User: A glutamate on a helix of the target, a BON domain-containing protein from Sinorhizobium, is ringed by a nanobody's binding loops. How do changes to that nanobody affect the interface?

The target is: MILVTHDPSRQNCQGSDSASLIASVRCAIASEVPFDVTNLSYRVLGDSIVIEGNVVKRSDAELIHRIAEDIAGQGRVIMRVGGINH

The starting nanobody is: EVQLVESGGGLVQAGGSLRLSCAASGRTFSIYAMGWFRQAPGKERTFVARIFWKAGITYYADSVKGRFTISRDNAKNTVYLQMNSLKPEDTAIYYCAARSYGYGYSPQDYWGQGTQVTVSS

Predicted structure:
């Protein structure tokens, strides 16, 4: 998709102009979840996106995972979050 | 807790246009995405389009790219599907869906009752 080069004034999403899958996933997670995700990092590993960081609640990790899969594709998200069972 | 009401379906000739609307009510502040799915007679329900509530990022099935546009009016808690260049293959019941989260609970999906779109040749 051709990027729309806007400079949004909002704090939660900078990546509306991105052709990058990672930027879309980061933007959606940062904008949509009701908790702080600024400690998460995102990288590509093969055909998958790896999300790393700390998440206290399993339900919060489940929401992050679902949003990322809605963008990246089912089975293409690896959650490597600390302190929580996987 | 979330209610979805679709409108805008109907009969249209091939090559025509139609705009669907889906109004959300109830616990709408927890919606993080809305979208459209469709089900043709005798087939499984398939994805059409999705929009994320705050980020505004859109995603389309390959079969509708370039012809359909999803959009959102935040003030009205409503999503729209603008369908252009309609084909008989687009004939289906179109369902609005919303993805939501509880107070720390797992994500939940909500569905509308569907609106019929019929594209005649």
């Amino acid at each position: 998709m051709i990027l729309v080069t806007h400079d949004p004034s909002r704090q939660n999403c900078q990546g509306s102009d991105s052709a990058s899958l990672i930027a879309s996933v980061r933007c959606a997670i940062a904008s949509e979840v009701p908790f702080d995700v600024t400690n998460l990092s995102y990288r590509v590993l093969g055909d998958s996106i790896v999300i790393e960081g700390n998440v206290v609640k399993r339900s919060d990790a489940e929401l992050i995972h679902r949003i990322a899969e809605d963008i990246a594709g089912q089975g293409r998200v690896i959650m490597r979050v600390g302190g929580i069972n996987h | 807790e979330v209610q979805l009401v679709e409108s805008g379906g109907g009969l249209v000739q091939a090559g025509g246009s139609l705009r669907l609307s889906c109004a959300a009510s109830g616990r709408t502040f927890s919606i993080y995405a809305m979208g459209w799915f469709r089900q043709a007679p005798g087939k499984e329900r398939t994805f059409v389009a999705r929009i994320f509530w705050k980020a505004g990022i859109t995603y389309y099935a390959d079969s509708v790219k370039g012809r359909f546009t999803i959009s959102r009016d935040n003030a009205k808690n409503t999503v729209y599907l603008q369908m252009n260049s309609l084909k008989p293959e687009d004939t289906a019941i179109y369902y609005c869906a919303a993805r939501s989260y509880g107070y720390g609970y797992s994500p939940q999906d909500y569905w509308g009752q569907g609106t019929q779109v019929t594209v005649s040749s």

Model: That glutamate is target E32, which meets the binder's CDR1 and CDR2 loops, while CDR3 lies against target P34, L63 and R66. Numbering runs sequentially along each chain, not by an antibody scheme. All structures and outcomes here are model predictions, untested by experiment.

User: With G104→D in CDR3, would the binder hold onto the target more firmly?

Model: Yes, much more firmly, by prediction. G104 makes a backbone hydrogen bond to target S59. D104 keeps it and adds one to target K57, while binder R50 gains a salt bridge to target D70. Aspartate may steady a loop that glycine leaves flexible. This design becomes the current lead.

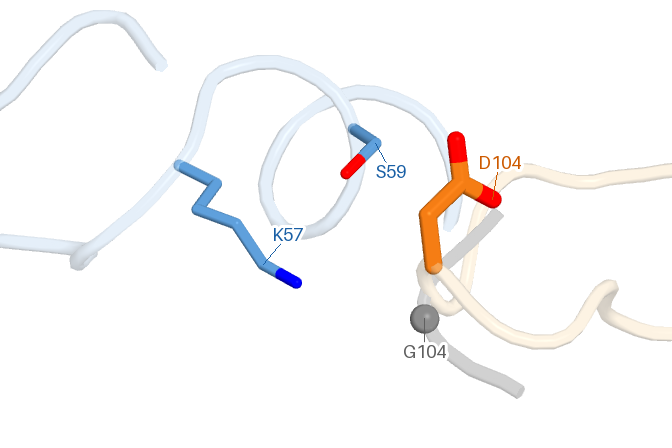
G104→D beside target K57 and S59, with the old side chain gray, the new one orange and target residues blue. Each close-up shows one of several predicted models, with close polar atoms joined by dashes; only those that persist from model to model count as bonds in the text.

User: Does Y32→F/K54→S/Y59→F push affinity up or down?

Model: Predicted affinity goes far down. In CDR1, F32 keeps the tyrosine's contacts with target E32, L63 and I67. In CDR2, S54 trades lysine's packing against E32 for a hydrogen bond, and F59 reaches beyond target I71 to Q11, N12 and C13. The binder shifts and loses its bond to target K57, but no single change can be blamed.

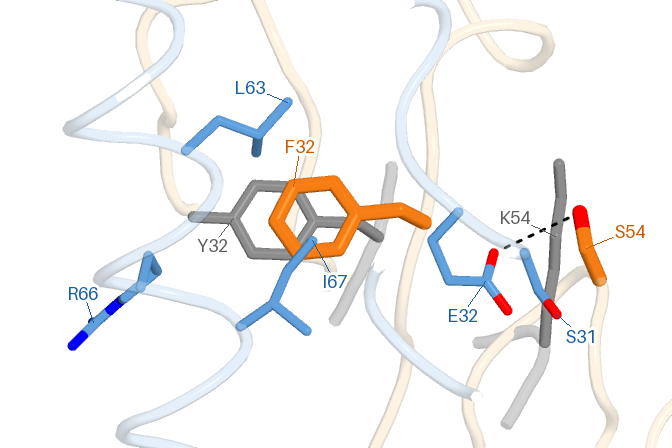
Y32→F/K54→S with target S31, E32, L63, R66 and I67.

User: Does the W53→H/Y101→F/D109→E variant hold on more tightly?

Model: Seemingly not; its modelled grip loosens greatly. H53 keeps the backbone bond to target E32, and F101 still rests against target P34 and L63. However, E109 in CDR3 loses aspartate's salt bridge to target R66, and binder F52 leaves target I67. The longer acid may be poorly placed, though it isn't tried alone.

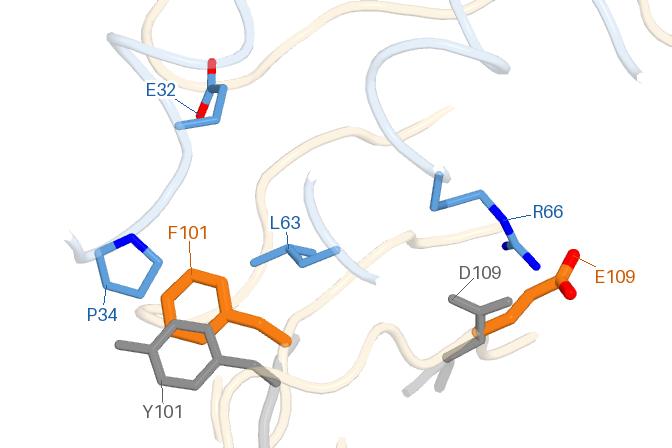
Y101→F/D109→E with target E32, P34, L63 and R66.

User: Does R50→K/D104→S leave binding unchanged?

Model: No, predicted binding falls sharply, and the binder cannot be placed reliably. In the current lead, R50 in CDR2 pairs with target D70, and D104 bonds to target K57 and S59. Lysine lacks arginine's broad bonding group and serine drops a charge, so either could matter.

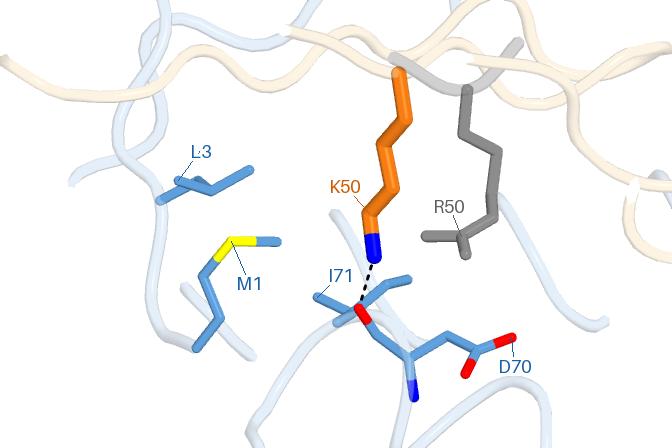
R50→K with target M1, L3, D70 and I71.

User: Explain what W53→S/D104→Y does to binding.

Model: It severely impairs predicted binding, leaving no trustworthy arrangement to inspect. W53 bonds to target E32 and D104 to target K57 and S59, all through the backbone. Such large swaps in side-chain size might reshape either loop.

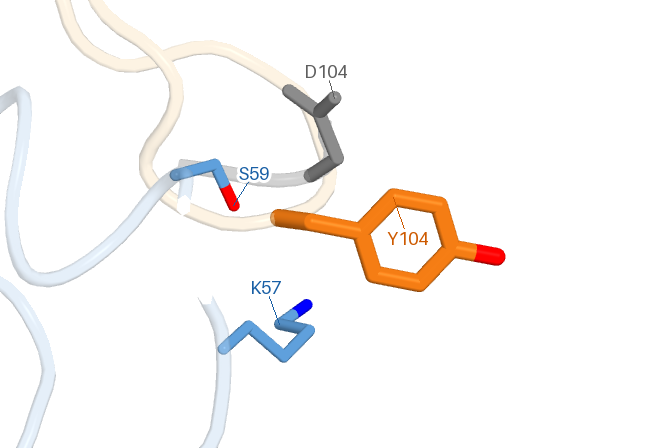
D104→Y laid onto the earlier design's pose, with target K57 and S59.

User: Would A55→T/Y101→I make the binder better?

Model: Probably not; it looks far worse, with no dependable predicted position. A55 in CDR2 makes a backbone bond to target E32, and Y101 covers target P34 and L63. Branched threonine may crowd the loop, or isoleucine may be a poor substitute for a flat ring.

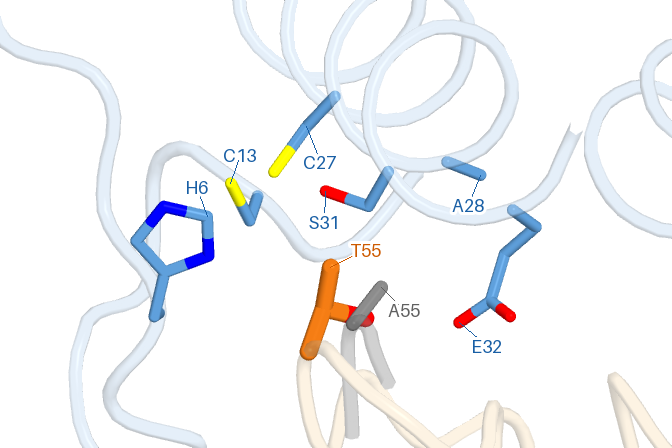
A55→T with target H6, C13, C27, A28, S31 and E32.

User: With P107→A, would the binder hold on more firmly?

Model: No, it is predicted to hold far less firmly. This CDR3 proline nestles against target E62, L63 and R66, whereas alanine touches only R66. Despite new packing elsewhere, the salt bridge from R50 to target D70 and the bond from D104 to target K57 disappear. Proline probably both fills space and braces the loop.

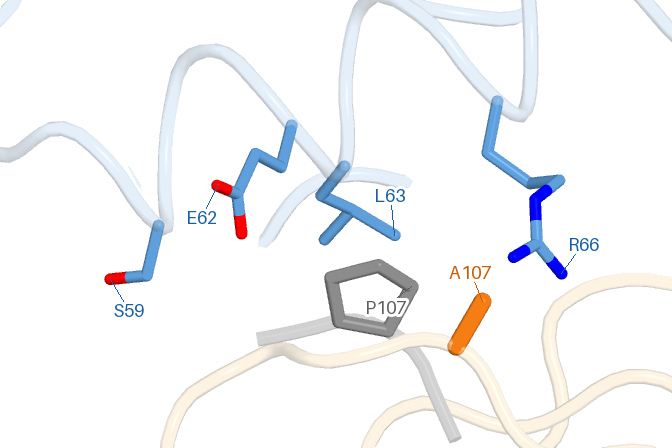
P107→A with target S59, E62, L63 and R66.

User: In your opinion, does D104→E move affinity up or down?

Model: Down, in the prediction. Glutamate keeps the backbone bond to target S59 but loses the one to K57. The charge is the same, so aspartate's shorter shape seems to count.

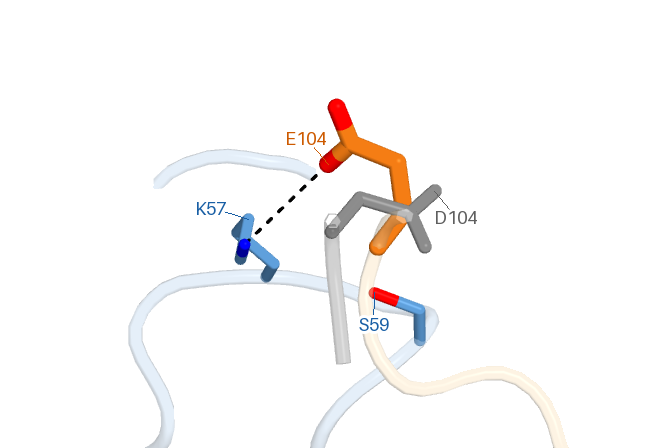
D104→E with target K57 and S59.

User: Does the Y59→R/Y105→H variant grip more tightly?

Model: Seemingly yes, as modelled. R59 gives up tyrosine's contact with target I71 for a salt bridge and a hydrogen bond with target D70. In CDR3, H105 keeps tyrosine's contacts with target P34 and F35, adds K57 and hydrogen-bonds to D60. Both new side chains thus find an acidic partner, and this becomes the current lead.

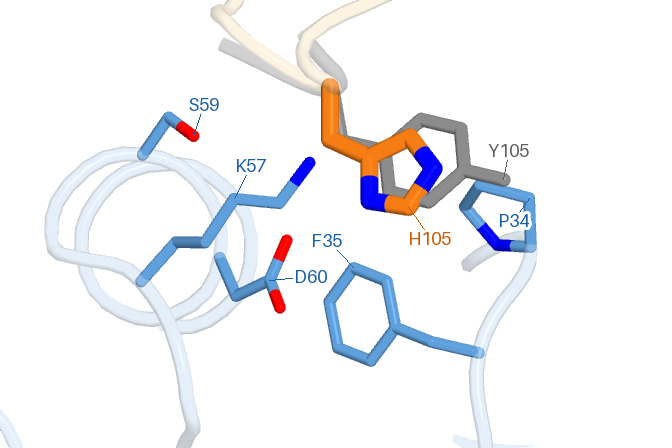
Y105→H with target P34, F35, K57, S59 and D60.

User: Does reverting with H105→Y leave binding unchanged?

Model: No, predicted binding goes down. Tyrosine still lies against target P34 and F35 but loses the K57 contact and the D60 bond. This isolates a benefit of histidine, whose compact ring apparently combines packing with a well-placed polar group.

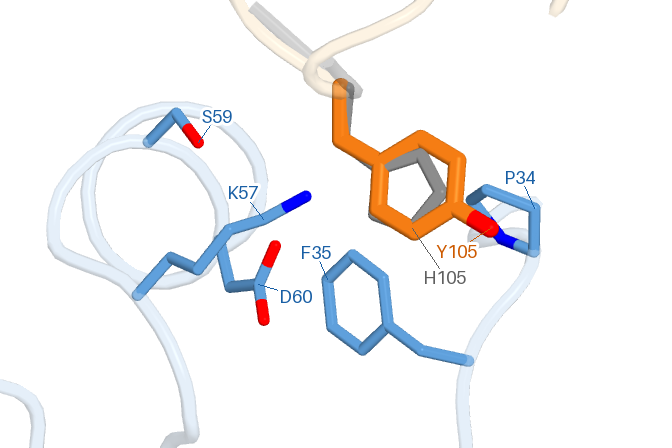
H105→Y with target P34, F35, K57, S59 and D60.

User: What does Y101→H/D104→E do to binding?

Model: It impairs computed binding. H101 meets target P34 and L63 as tyrosine does, but E104 only grazes target S59, where aspartate makes a backbone bond. That echoes glutamate's earlier result and leaves histidine's own effect uncertain.

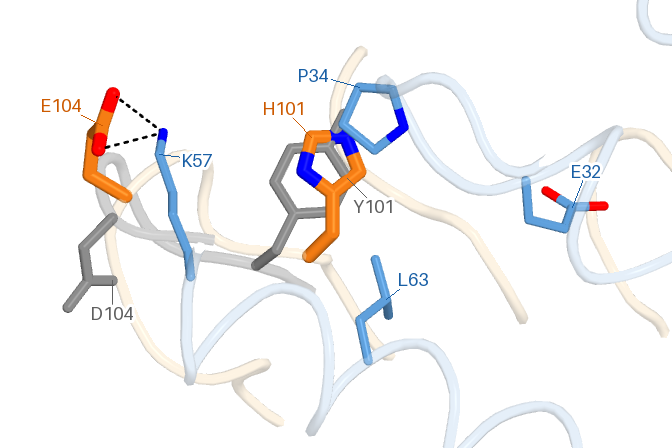
Y101→H/D104→E with target E32, P34, K57 and L63.

User: Would I57→S improve the binder?

Model: Probably not; the prediction looks far worse. I57 in CDR2 sits against target C13 and S24. Serine instead meets target E32 as the binder shifts, and R50 loses its packing against target D70. A sizeable nonpolar side chain seems to help seat this edge.

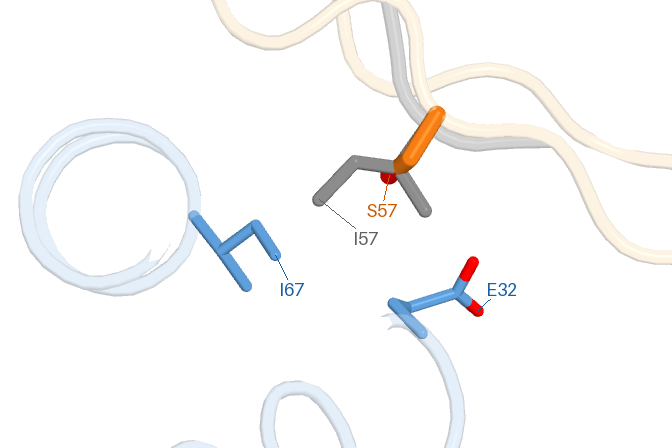
I57→S with target E32 and I67, the old binder laid onto the new pose.

User: With Y103→K/P107→R in CDR3, would the hold be firmer?

Model: No, the expected hold is much weaker. Neither residue at 103 touches the target consistently. R107 loses proline's contacts with target E62 and L63 and puts a positive charge beside target R66. The binder shifts, and D109 loses its salt bridge to R66. Repulsion and the missing proline are plausible causes, though K103 could contribute.

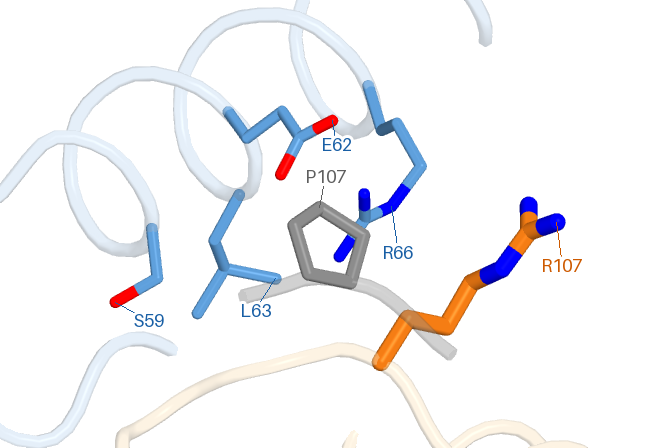
P107→R with target S59, E62, L63 and R66.

User: Does H105→E send affinity up or down?

Model: Steeply down, by prediction. Glutamate loses histidine's contacts with target P34, F35, K57 and D60, and merely brushes S59. It has no ring for the nonpolar patch, and D60 probably repels it.

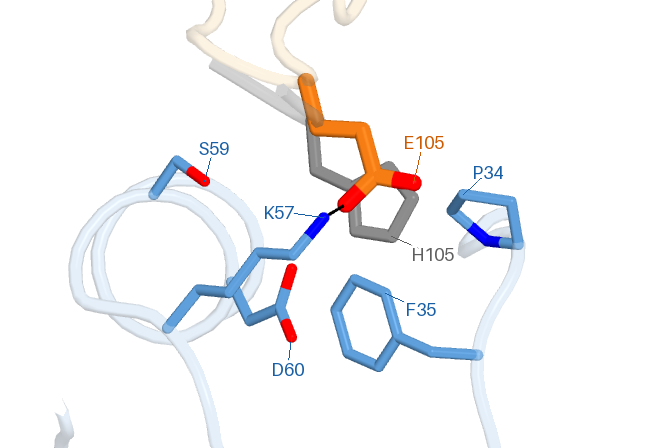
H105→E with target P34, F35, K57, S59 and D60.

User: Does the K54→H/Y101→H/Y103→H variant hold the target more tightly?

Model: Seemingly not; its predicted grip loosens greatly, and its placement is uncertain. In the current lead, K54 lies along target S31 and E32, Y101 covers target P34 and L63, and Y103 has no lasting contact. Losing a positive charge near E32 may hurt, but the changes can't be separated.

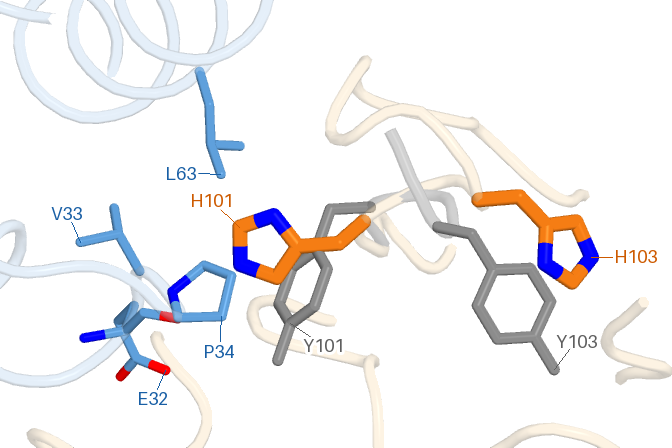
Y101→H/Y103→H laid onto the earlier design's pose, with target E32, V33, P34 and L63.

User: Does F52→S/R99→Q/Y101→F leave binding as it is?

Model: No, computed binding drops a long way, and no reliable complex emerges. F52 in CDR2 spans target A28, E32, I67, D70 and I71, a surface serine could hardly cover. That loss is a likely suspect, but R99 near target R66 and Y101 against target P34 and L63 change too.

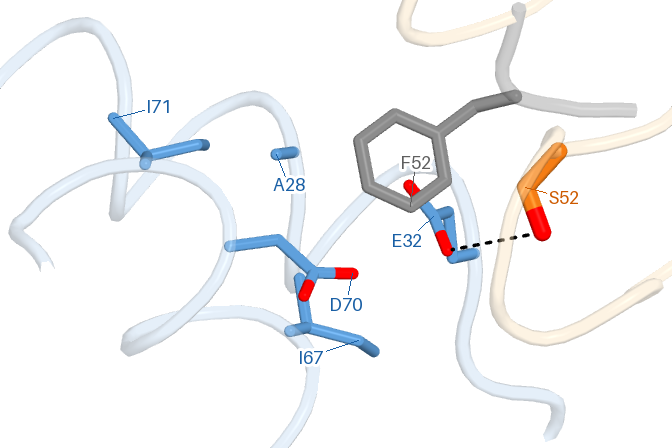
F52→S with target A28, E32, I67, D70 and I71.

User: Explain the effect of W53→I/I57→L/R59→Y on binding.

Model: It enhances predicted binding. I53 keeps the backbone bond to target E32, and L57 keeps the contacts with target C13 and S24. Y59 trades arginine's bonds to target D70 for packing against I71, while binder R99 replaces F52 against D70. The contacts don't clearly explain the gain or credit any one change. This becomes the current lead.

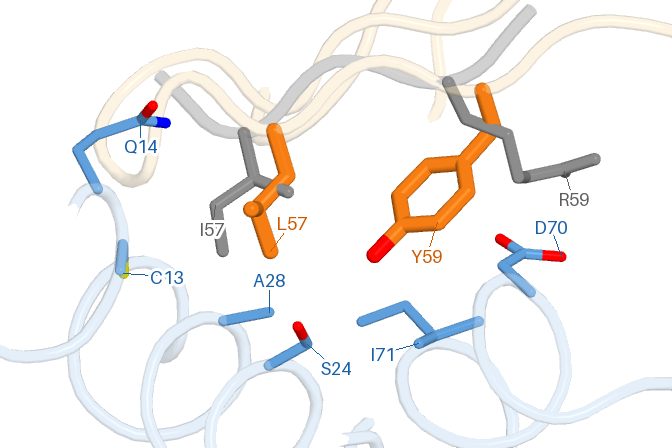
I57→L/R59→Y with target C13, Q14, S24, A28, D70 and I71.

User: Would Y32→K make a better binder?

Model: Probably not; it looks far worse, and the prediction settles on no convincing position. Binder Y32 lies against target E32, L63 and I67. Lysine might pair with the glutamate, but it probably suits the neighbouring leucine and isoleucine much less than a ring does.

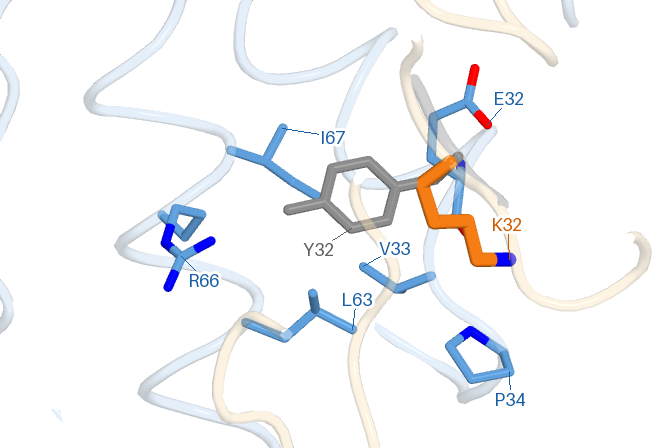
Y32→K laid onto the earlier design's pose, with target E32, V33, P34, L63, R66 and I67.

User: Which design comes out best overall?

Model: The one carrying W53→I/I57→L/G104→D/Y105→H, with tyrosine restored at 59. Its modelled interface is confident, and it is predicted to bind far better than the start.

Its sequence is: EVQLVESGGGLVQAGGSLRLSCAASGRTFSIYAMGWFRQAPGKERTFVARIFIKAGLTYYADSVKGRFTISRDNAKNTVYLQMNSLKPEDTAIYYCAARSYGYDHSPQDYWGQGTQVTVSS

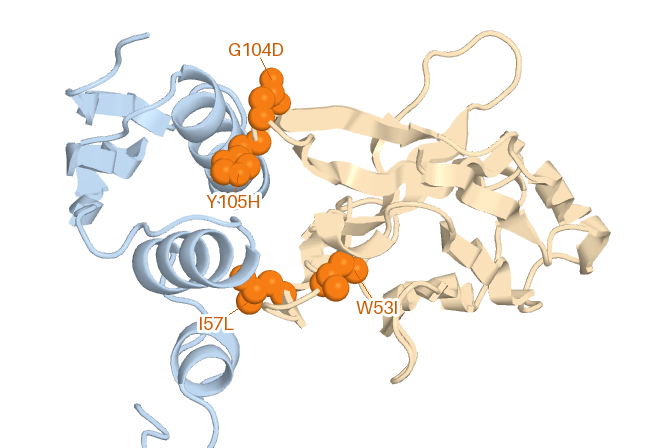
The whole final complex, with the target pale blue, the binder pale orange and side chains that differ from the start as orange spheres.

User: What does this target want from a binder?

Model: The predictions favor a ring at binder position 32 against target L63 and I67, and a sizeable nonpolar side chain at 57 against target C13 and S24. In CDR3, they favor aspartate at 104 beside target K57 and S59, histidine at 105 reaching target P34, F35 and D60, and proline at 107 against target E62, L63 and R66.

The best design also keeps aromatic F52, Y59 and Y101 on nonpolar surfaces, backbone bonds from positions 53 to 55 to target E32, and salt bridges from R50 and R99 to target D70 and from D109 to target R66. Support for these is less direct, since none is changed alone.

The predictions argue against lysine at 32, serine at 57, glycine or the longer glutamate at 104, an acid at 105 near target D60, and replacing the proline at 107, whether with a small side chain or, less certainly, a positive one beside target R66.